The target is a carbohydrate-binding family 25 protein from Eubacteriales.

Target sequence: MDIRESHPTIDMRNNYSADESAGVTVYPTPITQGEHINVIYNGLLAKSGADGIWLHYGFGPHNNWHDVKDLKMFKTGRGWEHTFQVTDPTRLNFCFKDSANNWDNNNGLNWSFEIHHGKTY

Starting nanobody, numbered sequentially along the chain: QVQLQESGGGLVQAGGSLRLSCAASGTIYKLDQYGWYRQAPGKEREFVAAILGAKIPLYADSVKGRFTISRDNAKNTVYLQMNSLKPEDTAVYYCAVLGDDDDGEMFDDYWGQGTQVTVSS

This is the structural model for those sequences.
């Protein structure tokens, strides 16, 4: 029995995760504690022509976030994006809002990624 | 209020280098989301580079590997080192700082007046 003593790895698509229907890309995935990740948004608010979009993110259980922050995103050629360090060991949860206080919370699901510990010897 | 003043633009031959500066003054101690955008005649403004939290660079694909963004916190100045310049880089370059999202208030970005960069073949 030798299926896996390796990392519990999430299936990856070229080290990133894309939710095409919702317009969200996260790179790299799986997320490892201490890494910098890039979030790219092209979802409902962007398609509606928002002139400003904020990443609203927090850590912990998907229904009880802590350390919640808002990061205003840069509009780039790839969409709206931001890069930040993930230092919490639990879960990253996020959604988006625009300058008119419209929210895109993925129909109530938000986006939620497990944060993995780096393998230590 | 935040005031931004760009400098360092000019005329350069293709393959040359320029260094742009963006000096920030006013109530900037909370604002650490700086970027450079550019606009060529008849085109929409496009993203060039950003420096997030005074540390983390983000680049448009078209400039990655050629341009380097950095910040001198002591001088409240953001730099864009532009190497291997191409005629396609010809544009007015604008410095911007995004509103502070740590206080839960999402306000207008601040923009400089722009500095012309012209790259001749």
């Amino acid at each position: 029995m030798d299926i896996r003593e390796s990392h519990p790895t999430i299936d990856m698509r070229n080290n990133y995760s894309a939710d095409e229907s919702a317009g969200v890309t996260v790179y790299p995935t799986p997320i490892t504690q201490g890494e910098h990740i890039n979030v790219i948004y092209n979802g409902l608010l962007a398609k509606s022509g928002a002139d400003g979009i904020w990443l609203h993110y927090g850590f912990g259980p998907h229904n009880n976030w802590h350390d919640v922050k808002d990061l205003k995103m840069f509009k780039t050629g790839r969409g709206w994006e931001h890069t930040f360090q993930v230092t919490d060991p639990t879960r990253l949860n996020f959604c988006f809002k625009d300058s008119a206080n419209n929210w895109d919370n993925n129909n109530g699901l938000n986006w939620s990624f497990e944060i993995h510990h780096g393998k230590t010897y | 209020q935040v005031q931004l003043q760009e400098s360092g633009g000019g005329l350069v031959q293709a393959g040359g280098s320029l260094r742009l500066s963006c000096a920030a003054s006013g109530t900037i101690y909370k604002l650490d989301q700086y970027g450079w955008y550019r606009q060529a005649p008849g085109k929409e403004r496009e993203f060039v580079a950003a420096i997030l939290g005074a540390k983390i660079p983000l680049y448009a694909d078209s400039v990655k590997g050629r341009f380097t963004i950095s910040r001198d916190n002591a001088k409240n100045t953001v730099y864009l080192q532009m190497n291997s310049l191409k005629p396609e880089d010809t544009a007015v370059y604008y410095c911007a700082v995004l509103g502070d999202d740590d206080d839960g208030e999402m306000f207008d970005d601040y923009w400089g007046q722009g500095t012309q960069v012209t790259v001749s073949s």

All structures here are computed, and the effects on binding are estimates that no experiment has tested.

The first step changed the nanobody's Leu58 to Ser and Asp109 to Gln, and the variant was predicted to bind far worse. Leu58, in CDR2, had rested against the target's Glu81, while Asp109, in CDR3, had formed a salt bridge with the target's Lys72. Serine offers little packing surface and glutamine has no charge, so either loss could have mattered. No reliable pose emerged to show the new contacts.

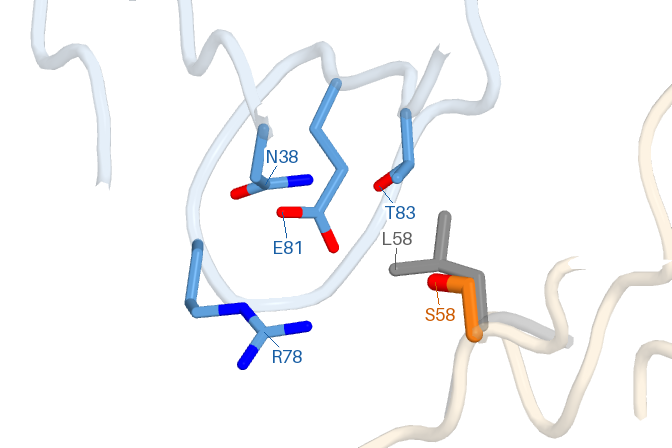
Leu58 to Ser, laid onto the earlier pose near Arg78 and Glu81, with the old side chain gray, the new one orange and target residues blue. Only one of the repeated predictions is pictured each time, with dashes for its possible hydrogen bonds; the description keeps to bonds found in a majority of the models.

With Ile56 to Val, Asp101 to Glu and Asp108 to Tyr, predicted binding fell far below that of the current lead, still the starting design. Ile56 of CDR2 had lain against the target's His36 and Thr83, which the shorter valine might reach less well. The two CDR3 aspartates had only grazed the target, and the variant's placement was uncertain.

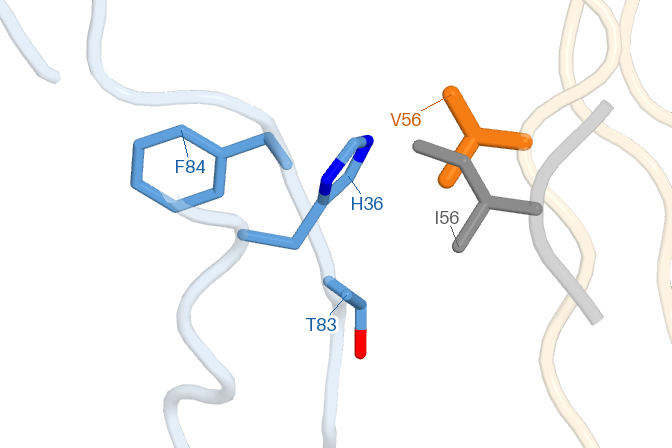
Ile56 to Val beside the target's His36 and Thr83.

Leu98 to Phe, again with Asp101 to Glu and Asp108 to Tyr, was also predicted to bind far worse. Leu98 of CDR3 had contacted the target's Lys72 and Phe74, but the variant could not be positioned reliably. The two aspartate edits shared with the previous step fell under suspicion, although neither was tested alone.

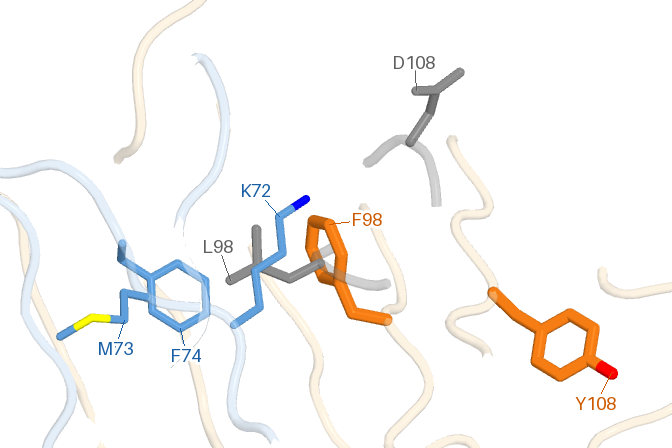
Leu98 to Phe and Asp108 to Tyr near the target's Lys72 and Phe74.

The next step combined Leu52 to Ala, Leu98 to Phe and Asp109 to Glu. It was predicted to bind much worse and yielded no dependable pose. Leu52 of CDR2 had spanned the target's Phe74, His82 and Thr83. Glutamate kept the charge at 109 and phenylalanine kept 98 hydrophobic, making the space vacated by alanine a plausible cause.

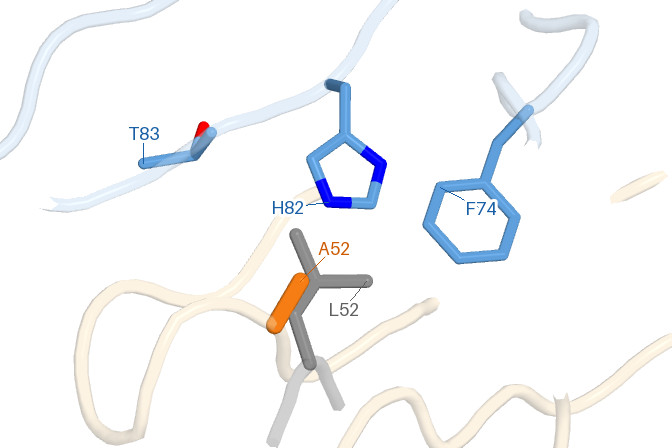
Leu52 to Ala beside the target's Phe74, His82 and Thr83.

Ile56 to Lys, Asp102 to Asn and Met106 to Asn together gave far worse predicted binding. Ile56 and Met106 had supplied nonpolar surface, the latter against the target's Trp54, while Asp102 had no stable partner. Making both packing residues polar may have been costly, though the resulting complex was too uncertain to inspect.

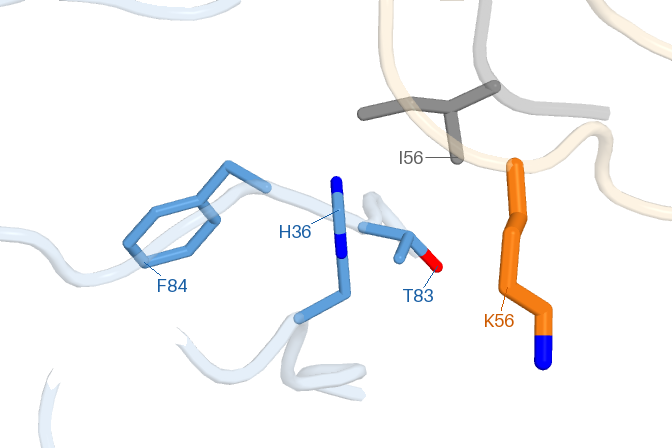
Ile56 to Lys, laid onto the earlier pose by the target's His36 and Thr83.

A variant carrying Tyr59 to His and Asp101 to His was expected to bind far worse. Tyr59 of CDR2 had hydrogen-bonded to the target's Arg78 through backbone atoms, and Asp101 had merely brushed Trp54 and Asp70. These contacts did not explain why the model no longer found a convincing pose.

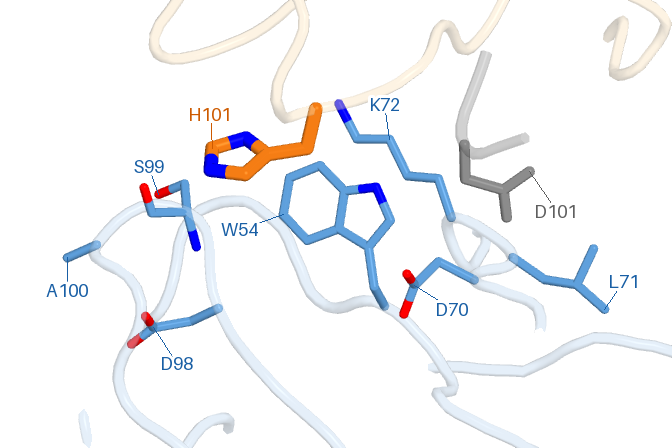
Asp101 to His, laid onto the earlier pose near the target's Trp54 and Asp70.

After Gly35 to Ser, Leu52 to Trp and Tyr59 to Glu, the nanobody was predicted to bind much worse. Gly35 of CDR1 and Leu52 both bordered the target's Phe74, so enlarging them may have crowded that ring. Without a trustworthy pose, this could not be separated from the new charge at 59.

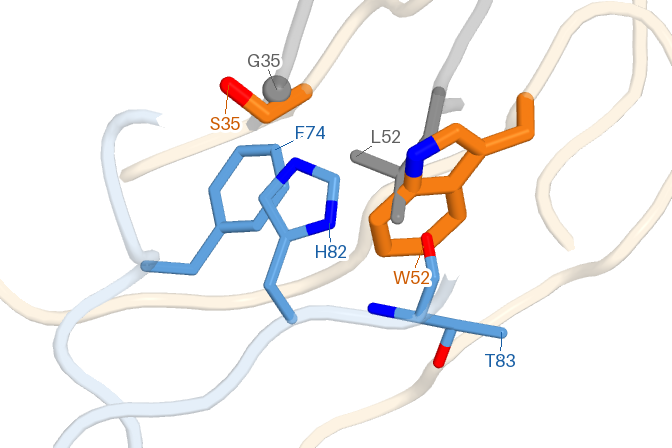
Leu52 to Trp and Gly35 to Ser around the target's Phe74 and His82.

Ile56 to Tyr with Leu98 to Phe was predicted to bind better, and the variant became the current lead. Tyr56 still met the target's His36 and Thr83, and Phe98 still met Lys72 and Phe74. Their rings plausibly offered broader surfaces to the target's histidine and phenylalanine. The pose also shifted: the nanobody's Leu58 gained contact with Phe74 and its Asp61 with Gly77. Meanwhile its Gln33 lost contact with Phe74 and a hydrogen bond to His82, and its Phe47 left Thr76. Phe98 had appeared in two unfavorable variants, so its value could not be judged apart from its companions.

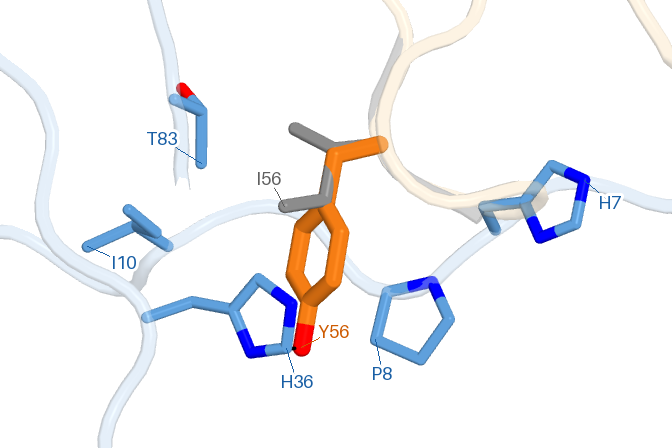
Ile56 to Tyr by the target's His36 and Thr83, with the old binder laid onto the new pose.

Lys55 to Ile, Phe98 to Tyr and Asp103 to Glu were predicted to bind far worse than this lead, with no secure placement. Of the three original residues, only Phe98 had made substantial contact. A hydroxyl added beside the target's Lys72 and Phe74 might have lacked room or a hydrogen-bond partner.

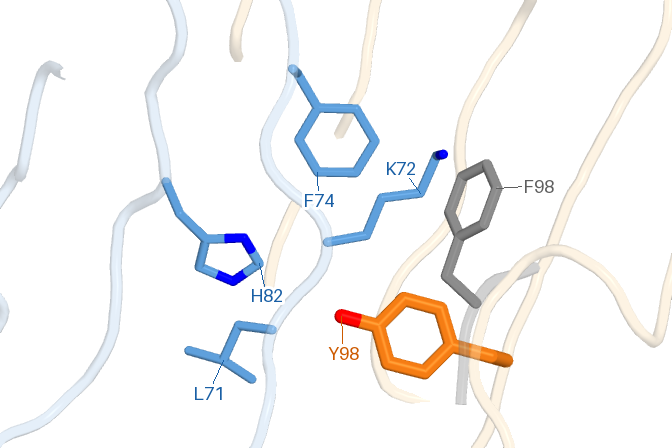
Phe98 to Tyr, laid onto the earlier pose near the target's Lys72 and Phe74.

Predicted binding also dropped sharply with Ile51 to Leu and Tyr59 to Arg. Neither residue at CDR2 position 51 held a lasting contact, and arginine, like tyrosine, only skimmed the target's Thr76 and Gly77. The pose moved, hinting at an indirect effect on the loop.

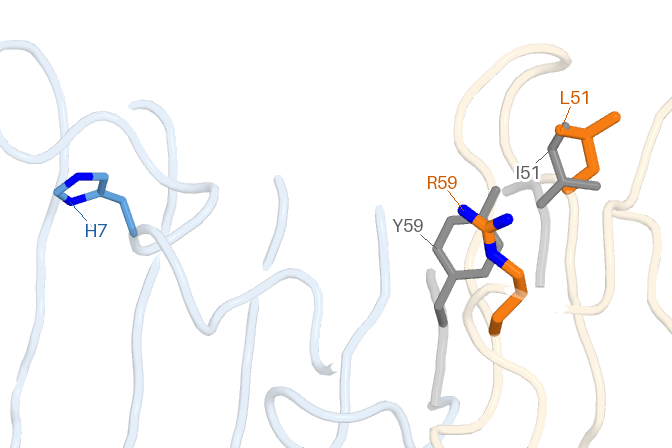
Tyr59 to Arg and Ile51 to Leu, shown with the target's His7.

Leu52 to Phe and Leu58 to Asp made a variant predicted to bind far worse. Both leucines had pressed on the target's Phe74, and Leu58 also on Glu81. The new arrangement was unresolved, but aspartate would bring a negative charge toward that glutamate, and a rigid ring at 52 might fit poorly.

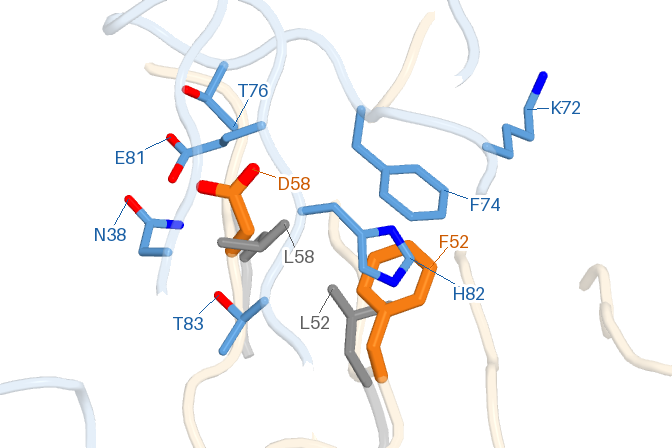
Leu58 to Asp and Leu52 to Phe, laid onto the earlier pose near the target's Phe74, Glu81 and His82.

For Leu31 to Lys with Lys55 to Ile, the prediction was again much worse binding. Neither position, in CDR1 and CDR2 respectively, touched the target consistently before or after, so the contacts left the result unexplained.

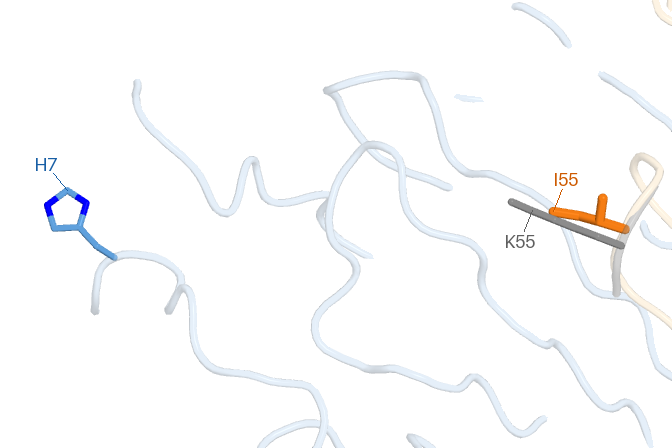
Lys55 to Ile, shown with the target's His7.

Leu52 to Ile, Phe107 to Glu and Asp109 to Glu came next. The variant was predicted to bind better and took over as the current lead. Asp109 had by then been only just touching the target's Lys72, and the longer Glu109 formed a salt bridge with it. The nanobody's unchanged Asp102 also gained a salt bridge, to Lys69. Ile52 kept the target's His82 and Thr83 but gave up Phe74, and position 107 had no persistent contact in either form. Better charge pairing was a reasonable explanation, though no edit was isolated.

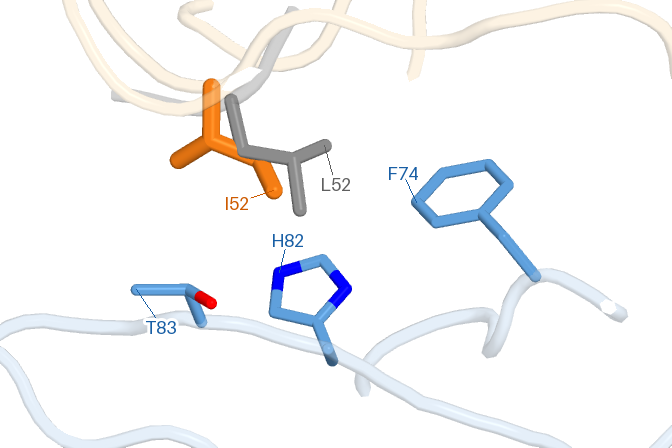
Leu52 to Ile beside the target's Phe74, His82 and Thr83.

Ile52 to Thr, Tyr59 to Met and Gly104 to Ala left the nanobody predicted to bind far worse, and its pose was uncertain. Threonine would present less nonpolar surface than isoleucine to the target's His82 and Thr83. The other two positions had made only glancing contacts, though replacing glycine could also have constrained CDR3.

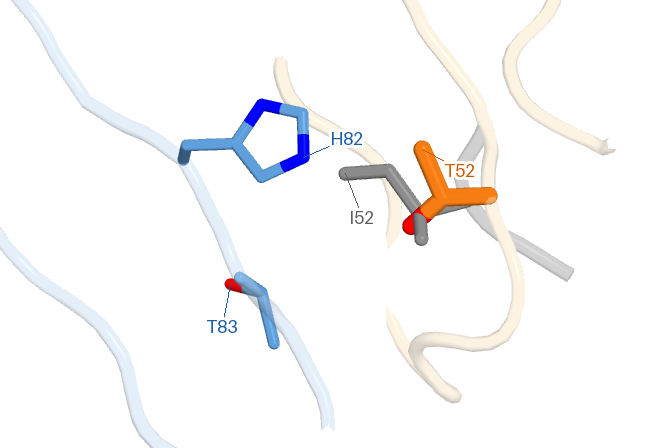
Ile52 to Thr, laid onto the earlier pose by the target's His82 and Thr83.

Gln33 to Leu, Tyr56 to Met and Leu58 to Trp produced a steep decline in predicted binding. In the current lead, Gln33 had regained its hydrogen bond to the target's His82, and Tyr56 made one to His36. Leucine and methionine were ill suited to preserve these, while tryptophan may have been too bulky against Phe74 and Glu81. No credible pose distinguished these possibilities.

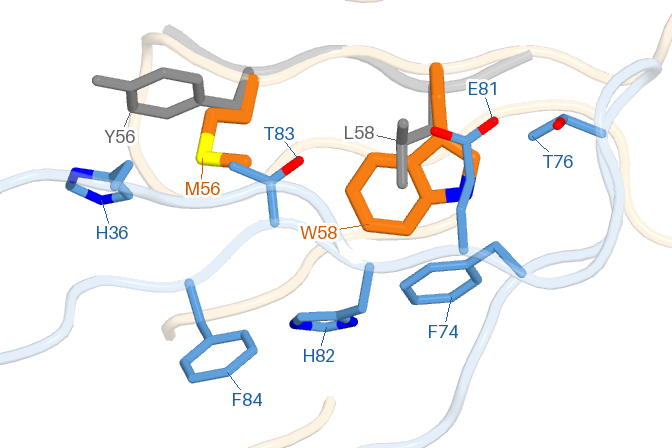
Leu58 to Trp and Tyr56 to Met, laid onto the earlier pose near the target's His36, Phe74 and Glu81.

With Asp100 to Leu and Glu105 to Gly, the variant was predicted to bind about as well as the current lead, which was retained. Position 100 traded contact with the target's Lys69 for Leu71. Gly105 made backbone hydrogen bonds with Val68 and Asp70, where glutamate had scarcely reached Asp70. The nanobody's Met106 also settled against Asp70, and its Asp101 no longer sat close to that like charge. However, its Tyr56 lost the hydrogen bond to His36 and its Phe98 lost contact with Lys72, so gains and losses may have cancelled.

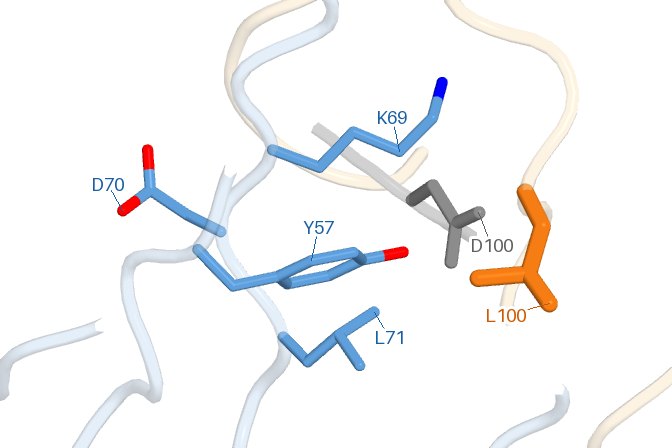
Asp100 to Leu near the target's Lys69 and Leu71.

Asp101 to Asn, Asp103 to Arg and Gly104 to Thr left predicted binding essentially unchanged, and were not carried forward. Asn101 lay against the target's Asp70 without the charge conflict, but also without the earlier backbone hydrogen bond. Arg103 only grazed Val68, and Thr104 made no regular contact. The salt bridge from the nanobody's Asp102 to Lys69 disappeared, perhaps offsetting any relief from repulsion.

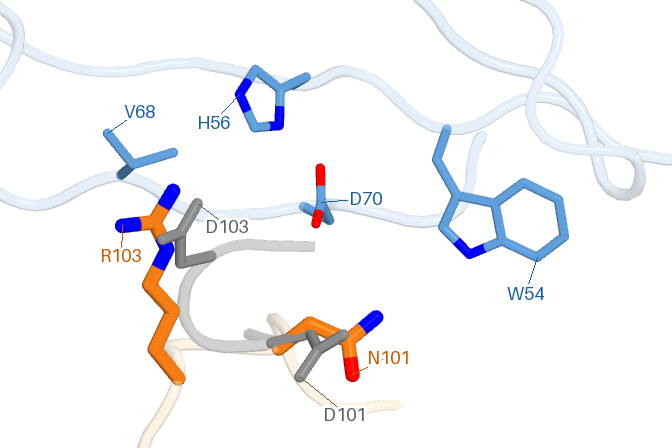
Asp101 to Asn and Asp103 to Arg near the target's Val68 and Asp70.

The best design overall carried Leu52 to Ile, Ile56 to Tyr, Leu98 to Phe, Phe107 to Glu and Asp109 to Glu. It was predicted to bind far better than the start, with a confidently modeled interface.

Final sequence: QVQLQESGGGLVQAGGSLRLSCAASGTIYKLDQYGWYRQAPGKEREFVAAIIGAKYPLYADSVKGRFTISRDNAKNTVYLQMNSLKPEDTAVYYCAVFGDDDDGEMEDEYWGQGTQVTVSS

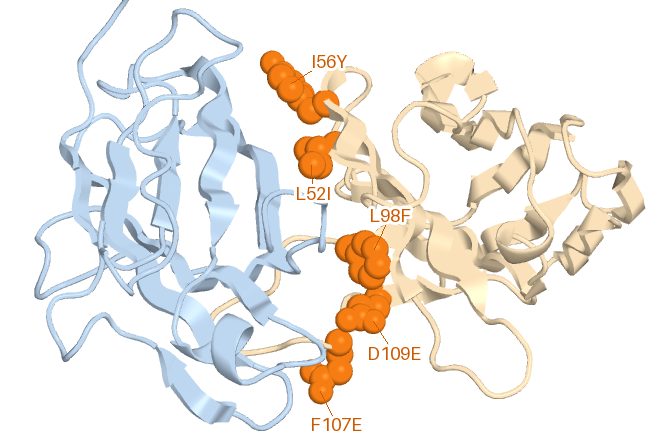
The final complex, with the target pale blue, the nanobody pale orange and side chains that differ from the start as orange spheres.

The predictions favor a nonpolar cradle for the target's Phe74, built from the nanobody's Phe47, Ala50, Leu58 and Phe98. Alongside it, they favor a medium-sized aliphatic residue at 52 against His82 and Thr83, and Met106 against Trp54. The target's histidines suit side chains that both pack and hydrogen-bond, with Tyr56 at His36 and Gln33 at His82. Its lysines suit acidic partners in CDR3, with Glu109 at Lys72 and Asp102 at Lys69.

The predictions disfavored variants with small, polar or aromatic replacements at 52 or 58, as well as every variant that replaced Tyr59 or Lys55, despite their sparse contacts. The two sets of edits confined to positions 100 to 105 were tolerated without a predicted gain. Because every step combined edits, these preferences are inferences from combinations and are less certain for any single residue.